# Designing an antibody Fv against an Arm DNA-binding domain

Our target is an Arm DNA-binding domain-containing protein from Alteromonadales.

Here is its sequence: MSLSDNKLRNIKAPYTGKRELADRDGLTARITANAIITFNYRFRWQGKQQRIKIGRYPDIKLADARIKTGEYRQALLDGFDPLLN

And here is our starting Fv, with each chain numbered sequentially: VH: QVQLKESGPGLVAPSQSLSITCTVSGFSFTDYNYHWVRQPPGKGLEWLGMMATGGGTAYNSALKSRLSISKDNSKSQVFLKMNSLQTDDTAMYYCASEYKDGDYPFEYWGQGTSVTVSS VL: DIVMTQSPSSLAMSVGQKVTMNCKSSQSLFDSVEQKIYLAWYQQKPGQSPKLLIYFASNRASGVPDRFIGSGSGTDFTLTISSVEAEDLADYFCQQNYLLPYTFGGGTKVEIK

This is the structural model for those sequences.
């Protein structure tokens, strides 16, 4: 259930689908009824669900969102809170 | 200064079609989404559908086979068409505006137009 | 579709009394990315179109008196009129603008003695 550029490009207002679509490695897209698409990184820190806003599509492309997710995921694996860095 | 005004037929026979025009003034027409809402006498509000800034539409699923919404940017007008009217389609019909970001709800409403479906 | 349920269906109060009405959604209206609650309240006076009172659950729209207080989170919401006035005779509707189709509560009718 990963995203694609074609899927994102075809999301238009009015949007009636799911408000959140998952990519991989904790990357998600939040989609409003007006087709505003915001990428997020979801992770757990000290037992709590956390979220970092990456940016709005298409200003931030899917490939760039995946790169940023990888950076946050690496920080988490290294023992750092991604929110602080 | 912002105004939405609905204009419709008033009385419609069963099985006929309804056409209502919403005319908008006082703000940039193309920056808003437009919604149609109806209210049967003495009852609550029912969302019918919408027209987004880019021309896309969404409809109430129970009614979508009978509904069509369109707009004319040059005239600042939004149109509702409903086919196959029955007596339970009798209601006040409103248009309402929603700024394109979708965060702010229906800020401006028309005065409404009464539609009676009667033989 | 998100079902919106209002209670009570009607009430009557004297001028100066506190009015409280409730709205419940069938799912959360909170967007944790935008940190916003997509719940609105409308006032509809007799013979008039609806008028926006409250957006984002608790923000008063322009020109709305401060006696109108919206509160709540998640799925449970309240509209309070802290000291009701004669002109507050109206039907009050909650609405979600979180997911299409947007949906309204059944309304609360407020009568003034």
């Amino acid at each position: 259930m990963s995203l694609s550029d074609n899927k994102l490009r075809n999301i238009k207002a009015p949007y009636t689908g799911k408000r959140e679509l998952a990519d991989r490695d904790g990357l998600t897209a939040r989609i409003t009824a007006n087709a505003i698409i915001t990428f997020n990184y979801r992770f757990r820190w000290q037992g709590k669900q956390q979220r970092i806003k990456i940016g709005r599509y298409p200003d931030i492309k899917l490939a760039d969102a995946r790169i940023k997710t990888g950076e946050y995921r690496q920080a988490l694996l290294d023992g750092f809170d991604p929110l602080l860095n | 200064q912002v105004q939405l005004k609905e204009s419709g037929p008033g009385l419609v026979a069963p099985s006929q079609s309804l056409s209502i025009t919403c005319t908008v003034s006082g703000f940039s027409f193309t920056d808003y989404n437009y919604h149609w809402v109806r209210q049967p006498p003495g009852k609550g509000l029912e969302w019918l559908g919408m027209m987004a800034t880019g021309g896309g539409t969404a409809y109430n699923s129970a009614l979508k086979s009978r509904l069509s919404i369109s707009k004319d940017n040059s005239k600042s007008q939004v149109f509702l068409k409903m086919n196959s009217l029955q007596t339970d389609d009798t209601a006040m019909y409103y248009c309402a505006s929603e700024y394109k970001d979708g965060d702010y709800p229906f800020e401006y409403w028309g005065q409404g137009t009464s539609v009676t479906v009667s033989s | 579709d998100i079902v919106m349920t209002q209670s009570p269906s009607s009430l009557a109060m004297s001028v100066g009394q506190k009015v409280t009405m409730n709205c419940k959604s069938s799912q959360s209206l909170f967007d944790s990315v935008e940190q916003k609650i997509y719940l609105a309240w409308y006032q509809q006076k007799p013979g008039q179109s609806p008028k926006l009172l409250i957006y984002f659950a608790s923000n008063r729209a322009s020109g709305v008196p401060d006696r109108f207080i919206g509160s709540g989170s998640g799925t449970d919401f309240t509209l309070t009129i802290s000291s009701v006035e004669a002109e507050d005779l109206a039907d009050y509707f909650c609405q979600q603008n979180y997911l299409l189709p947007y949906t309204f509560g059944g309304g609360t009718k407020v009568e003034i003695k």

Every structure and outcome I describe comes from computational prediction of the interface, not from measurement.

## Round 1

We begin with VH N33G in CDR-H1, where the asparagine hydrogen-bonds to target N34. After this mutation, the binder is predicted to lose affinity relative to the parent sequence. The glycine variant has no reliable placement, perhaps because it leaves no side chain to meet target N34. We keep the parent.

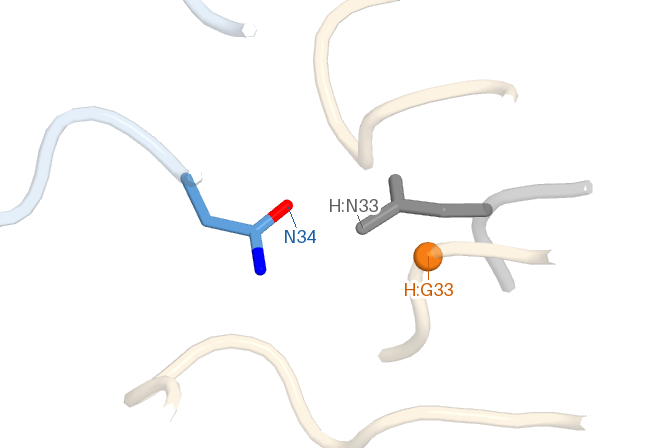
VH N33G beside target N34, with the old side chain gray, the new one orange and target residues blue. In every panel, a dashed line is a polar contact in that particular model; the discussion ignores those that don't recur across predictions.

## Round 2

Next comes VH G56F with VL D31E/S32W. VH G56 grazes target A13 and P14. In CDR-L1, VL D31 forms salt bridges with target R19 and R30, and VL S32 hydrogen-bonds to target R51.

This variant probably binds far less strongly, the prediction says. Its position is uncertain. Two new aromatic rings might crowd the interface, but we cannot blame any one mutation.

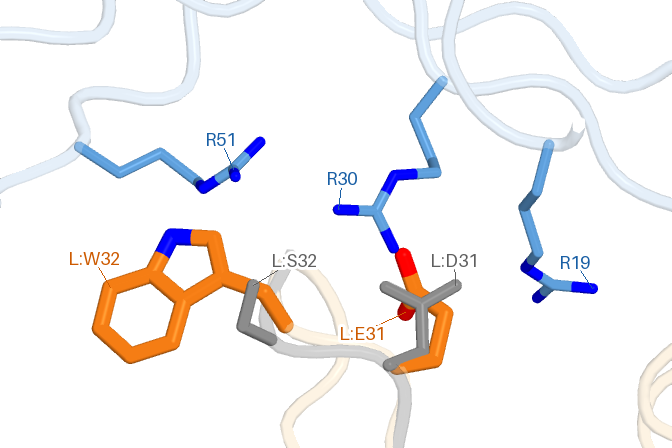
VL D31E/S32W laid onto the parent's pose, with target R19, R30 and R51.

## Round 3

VH N33M takes us back to the asparagine that hydrogen-bonds to target N34. Should this mutation be made, recognition of the target is expected to improve greatly.

The methionine packs against target N34. Notice its neighbors, too: VH T53 gains two hydrogen bonds to that same residue, one involving backbone, and VH A52 now rests on target P14. VL V33 and VL Y102 lose their packing on target T38 and A33, respectively. My reading is that a flexible, nonpolar side chain lets CDR-H2 settle more snugly. This becomes our parent sequence.

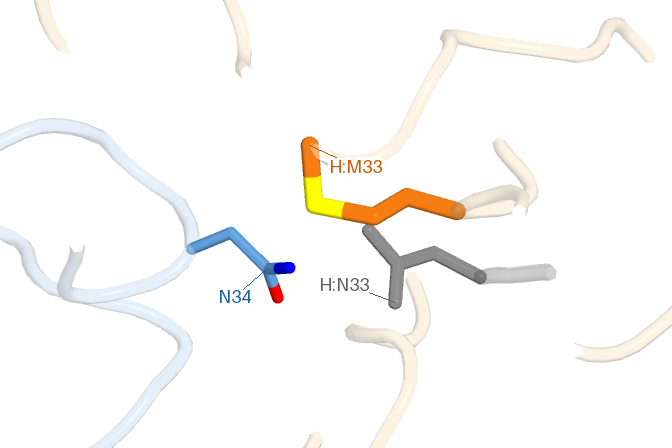
VH N33M beside target N34.

## Round 4

Here we combine VH T53D/D101E with VL D31Y. VH T53 makes those two bonds to target N34, VH D101 brushes target T32 and I36, and VL D31 pairs with target R19 and R30.

Now, when it comes to this trio, predicted binding gets much worse. No dependable arrangement emerges. Both the hydrogen bonds and the charge pairing are at risk, and we cannot separate their costs.

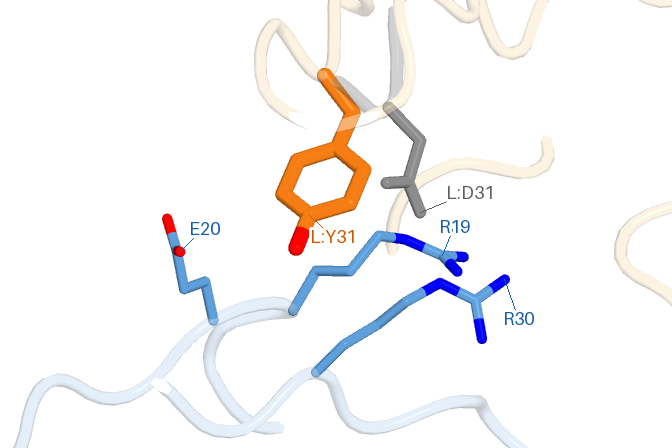
VL D31Y with target R19, E20 and R30.

## Round 5

VH A52I changes the CDR-H2 alanine that lies against target A13 and P14. With this mutation, the modelled complex seems far more loosely bound. We get no trustworthy contacts to inspect, but a branched side chain plausibly needs more room than this spot offers.

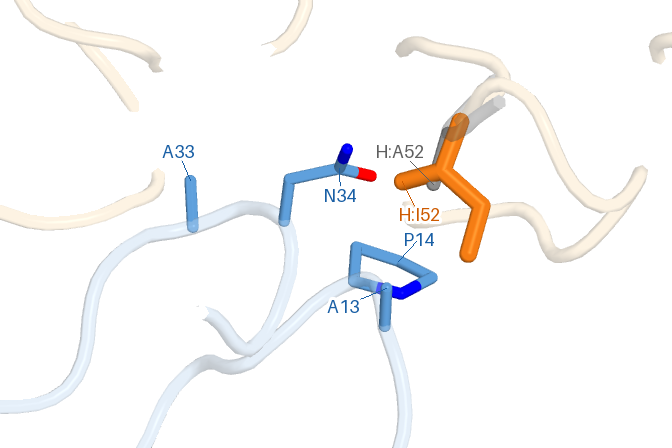
VH A52I laid onto the parent's pose, with target A13, P14, A33 and N34.

## Round 6

Moving to CDR-H3, VH D103T replaces an aspartate that forms a salt bridge with target R30. After this mutation, the binder shows roughly the same computed affinity as the parent sequence.

The threonine makes no lasting contact, and a bridge between VL E34 and target K53 also disappears. These ion pairs may contribute little here, since pairing charges means giving up favorable contact with water. We keep the aspartate.

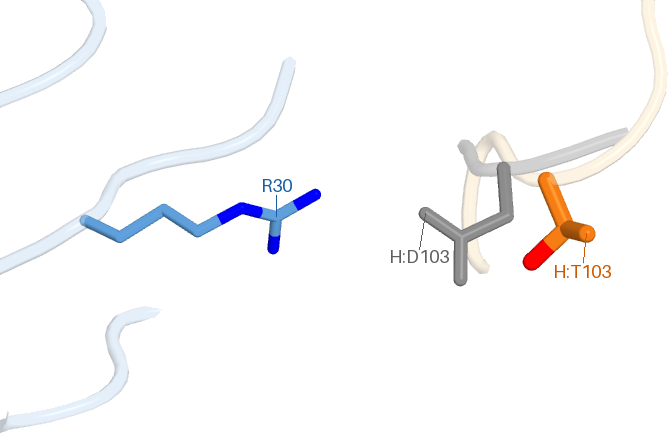
VH D103T beside target R30.

## Round 7

Consider VH M33N/D101S with VL D31Y. The methionine sits against target N34, VH D101 skims target T32 and I36, and VL D31 bridges target R19 and R30.

The variant is predicted to bind much less strongly, and it cannot be placed with confidence. Undoing the helpful methionine likely explains part of that, and removing the acid beside two arginines may add to it.

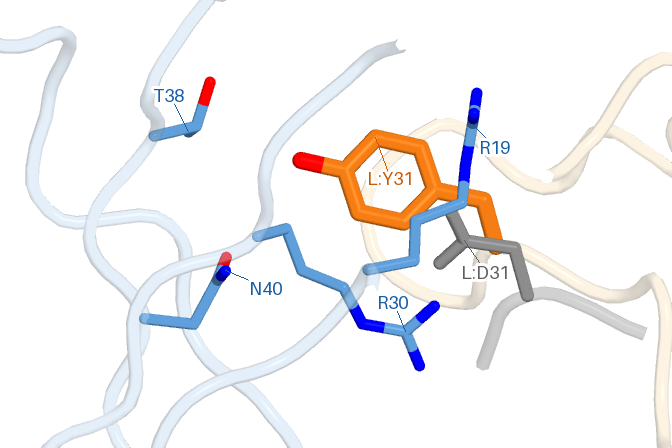
VL D31Y with target R19, R30, T38 and N40.

## Round 8

This time we take VH A58W with VL S32D/V33R. VH A58 touches target P14, VL S32 hydrogen-bonds to target R51, and VL V33 nestles among target R30, N40 and R51. Should we make all three mutations, modelled recognition deteriorates sharply.

The tryptophan covers target P14 and T16, while VL D32 hardly reaches target R42. VL R33 gains a salt bridge to target E20 and a backbone hydrogen bond to target R51, but presses against the positive target R42. Other bridges rearrange, with VL D31 losing target R19. Charge repulsion or excess bulk may outweigh the new contacts.

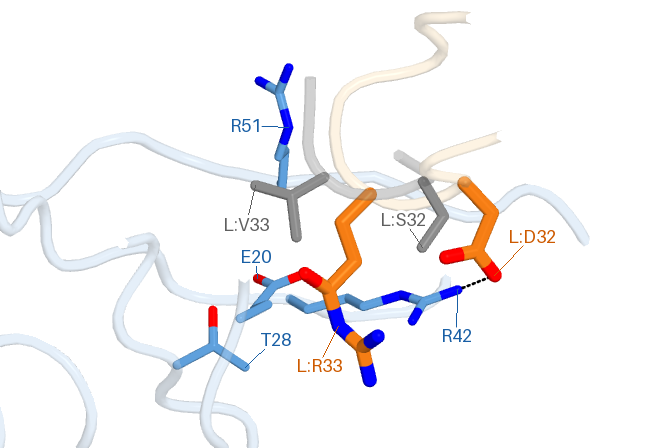
VL S32D/V33R with target E20, T28, R42 and R51, the old binder laid onto the new pose.

## Round 9

Our next set is VH A58F with VL L100N/Y102N. The alanine meets target P14. In CDR-L3, the leucine packs against target T16 and A33, and the tyrosine just reaches target A33.

For this combination, computed binding gets far worse. The binding geometry is unresolved, so I can only suggest that polar amides are a poor match for this largely nonpolar patch, or that the phenylalanine fits badly.

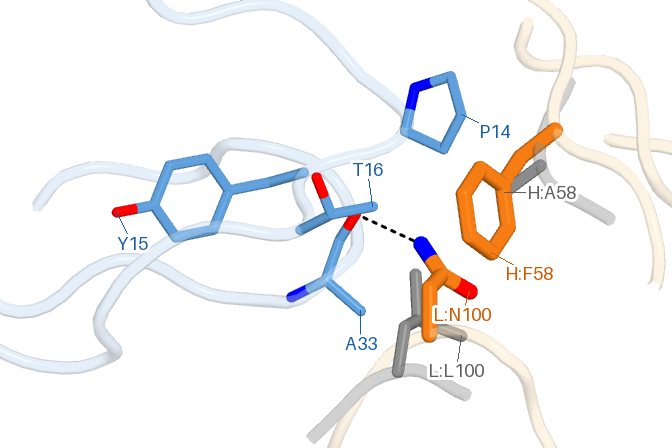
VL L100N and VH A58F with target P14, Y15, T16 and A33.

## Round 10

Let's look at VL L100N alone, replacing the leucine that lies on target T16 and A33. With this mutation, the predicted complex seems much more loosely bound.

The asparagine keeps target T16 but loses target A33. Farther away, VH T53 loses its backbone hydrogen bond to target N34, VL S32 lets go of target R51, and target R19 switches partners from VL D31 to VH D103. The leucine's nonpolar bulk apparently helps seat both chains.

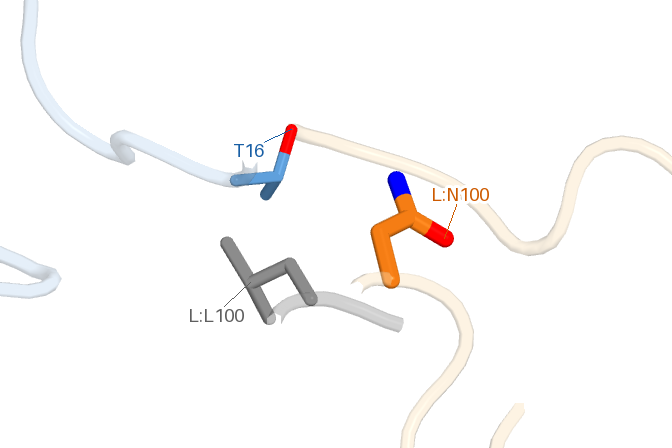
VL L100N beside target T16, the old binder laid onto the new pose.

## Round 11

We turn to VH G56H/K100Y with VL D31S. The glycine lies at the fringe of target A13 and P14, the lysine makes a backbone hydrogen bond with target N34, and the aspartate pairs with target R19 and R30.

After these mutations, we see a large predicted loss in affinity. There is no convincing structure to explain it, although serine cannot replace the aspartate's charge.

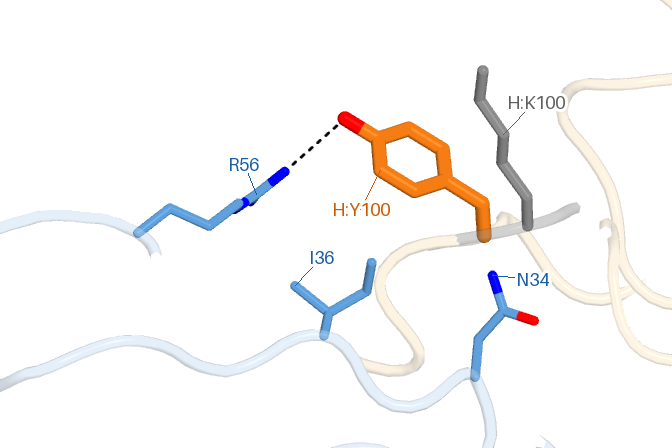
VH K100Y with target N34, I36 and R56.

## Round 12

Now take VH A52L with VL S32K/Y98K. VH A52 contacts target A13 and P14, VL S32 bonds to target R51, and VL Y98 meets target R19 through packing and a backbone hydrogen bond.

By prediction, this variant probably binds far less strongly. Its placement is unclear. Leucine may crowd the alanine's spot, as we suspected of isoleucine, and a lysine beside target R19 could be repelled.

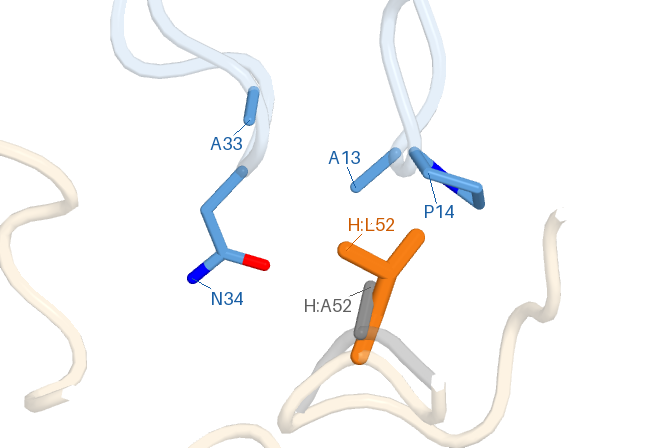
VH A52L laid onto the parent's pose, with target A13, P14, A33 and N34.

## Round 13

VH M33F puts an aromatic ring where methionine packs against target N34. Should we make this swap, recognition is expected to deteriorate.

The ring touches both target A13 and N34, and VH E98 gains a hydrogen bond to the latter. But VH T53 loses both of its bonds there, and VH A52 comes off target P14. Those are the very contacts methionine brought, which suggests that a rigid ring keeps CDR-H2 from settling.

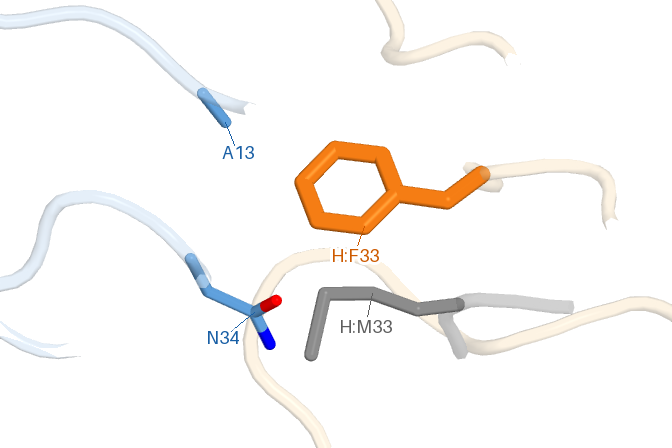
VH M33F beside target A13 and N34.

## Round 14

Here is VH A58L with VL S32K/L99V. VH A58 rests on target P14, VL S32 hydrogen-bonds to target R51, and VL L99 packs against target R19. Now, when it comes to this set, predicted binding gets better.

VH L58 spans target P14 and T16, while both new VL residues make only glancing contact. Target R19 gains a backbone hydrogen bond with VH G102 and a salt bridge with VH D103. Against that, VL D31 sits near the like-charged target E20, and VL E34 loses target K53.

The leucine's reach may help, but tryptophan reached the same residues in a losing combination, so we cannot credit it alone. All three mutations enter the parent sequence.

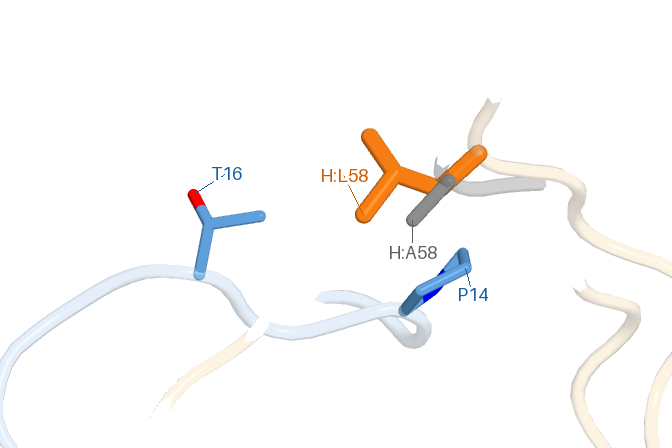
VH A58L beside target P14 and T16.

## Round 15

On this parent, VL L100T replaces a leucine touching target P14, T16 and A33. With threonine, the modelled complex seems far more loosely bound.

It hydrogen-bonds to the backbone of target Y15 but gives up all that packing. As with asparagine, a smaller polar side chain appears unable to stand in for leucine.

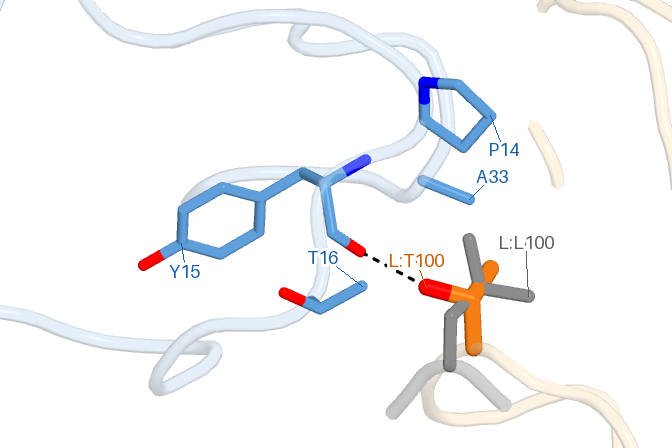
VL L100T with target P14, Y15, T16 and A33.

## Round 16

We pair VH M50L/G102R with VL D31N. VH M50 lies on target P14, VH G102 has its backbone bond to target R19, and VL D31 bridges target R30 while sitting near target E20.

After these mutations, computed affinity falls far below that of the parent sequence. No clear binding mode appears. Adding a positive charge and removing a negative one plausibly suits this arginine-rich surface poorly.

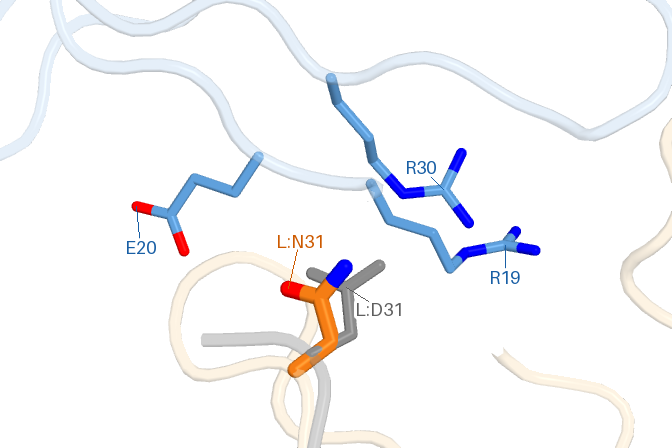
VL D31N laid onto the parent's pose, with target R19, E20 and R30.

## What this target wants

Our best design comes from round 14 and carries VH N33M/A58L with VL S32K/L99V. It is predicted to bind far better than the start, with a confidently modelled interface.

Here is its sequence: VH: QVQLKESGPGLVAPSQSLSITCTVSGFSFTDYMYHWVRQPPGKGLEWLGMMATGGGTLYNSALKSRLSISKDNSKSQVFLKMNSLQTDDTAMYYCASEYKDGDYPFEYWGQGTSVTVSS VL: DIVMTQSPSSLAMSVGQKVTMNCKSSQSLFDKVEQKIYLAWYQQKPGQSPKLLIYFASNRASGVPDRFIGSGSGTDFTLTISSVEAEDLADYFCQQNYVLPYTFGGGTKVEIK

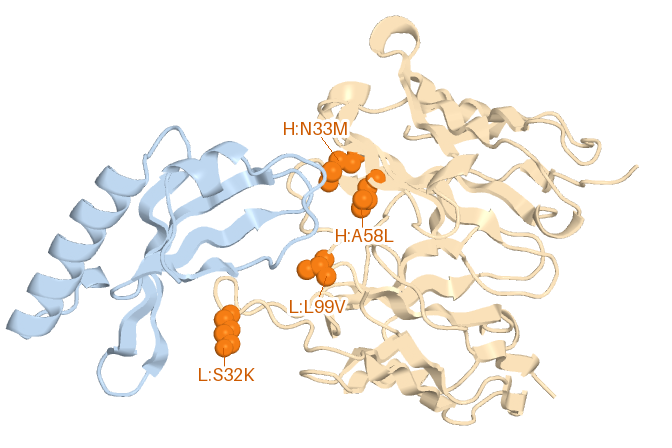
The whole final complex, target pale blue and binder pale orange, with side chains that differ from the start as orange spheres.

So what do the predictions favor? At target N34, they favor flexible, nonpolar methionine at VH 33, supported by hydrogen bonds from VH T53 and VH K100. Asparagine, glycine and phenylalanine all do less well.

Around target A13, P14, T16 and A33, they favor nonpolar side chains of the proper size: a small alanine at VH 52 and leucine at VL 100. VH M50 and VH L58 complete that patch, though neither is tested alone.

Around target R19, R30 and R51, the favored design offers acids, namely VH D103, VL D31 and VL E34, with packing from VL V33, VL Y38 and VL Y98. These acids need not matter equally. VH D103 looks dispensable in the earlier parent, whereas every variant replacing VL D31 fares far worse, though always alongside other mutations.

The predictions therefore steer us away from bulk at VH 52, from small polar residues at VL 100 and, more tentatively, from positive charges pressed against the target's arginines.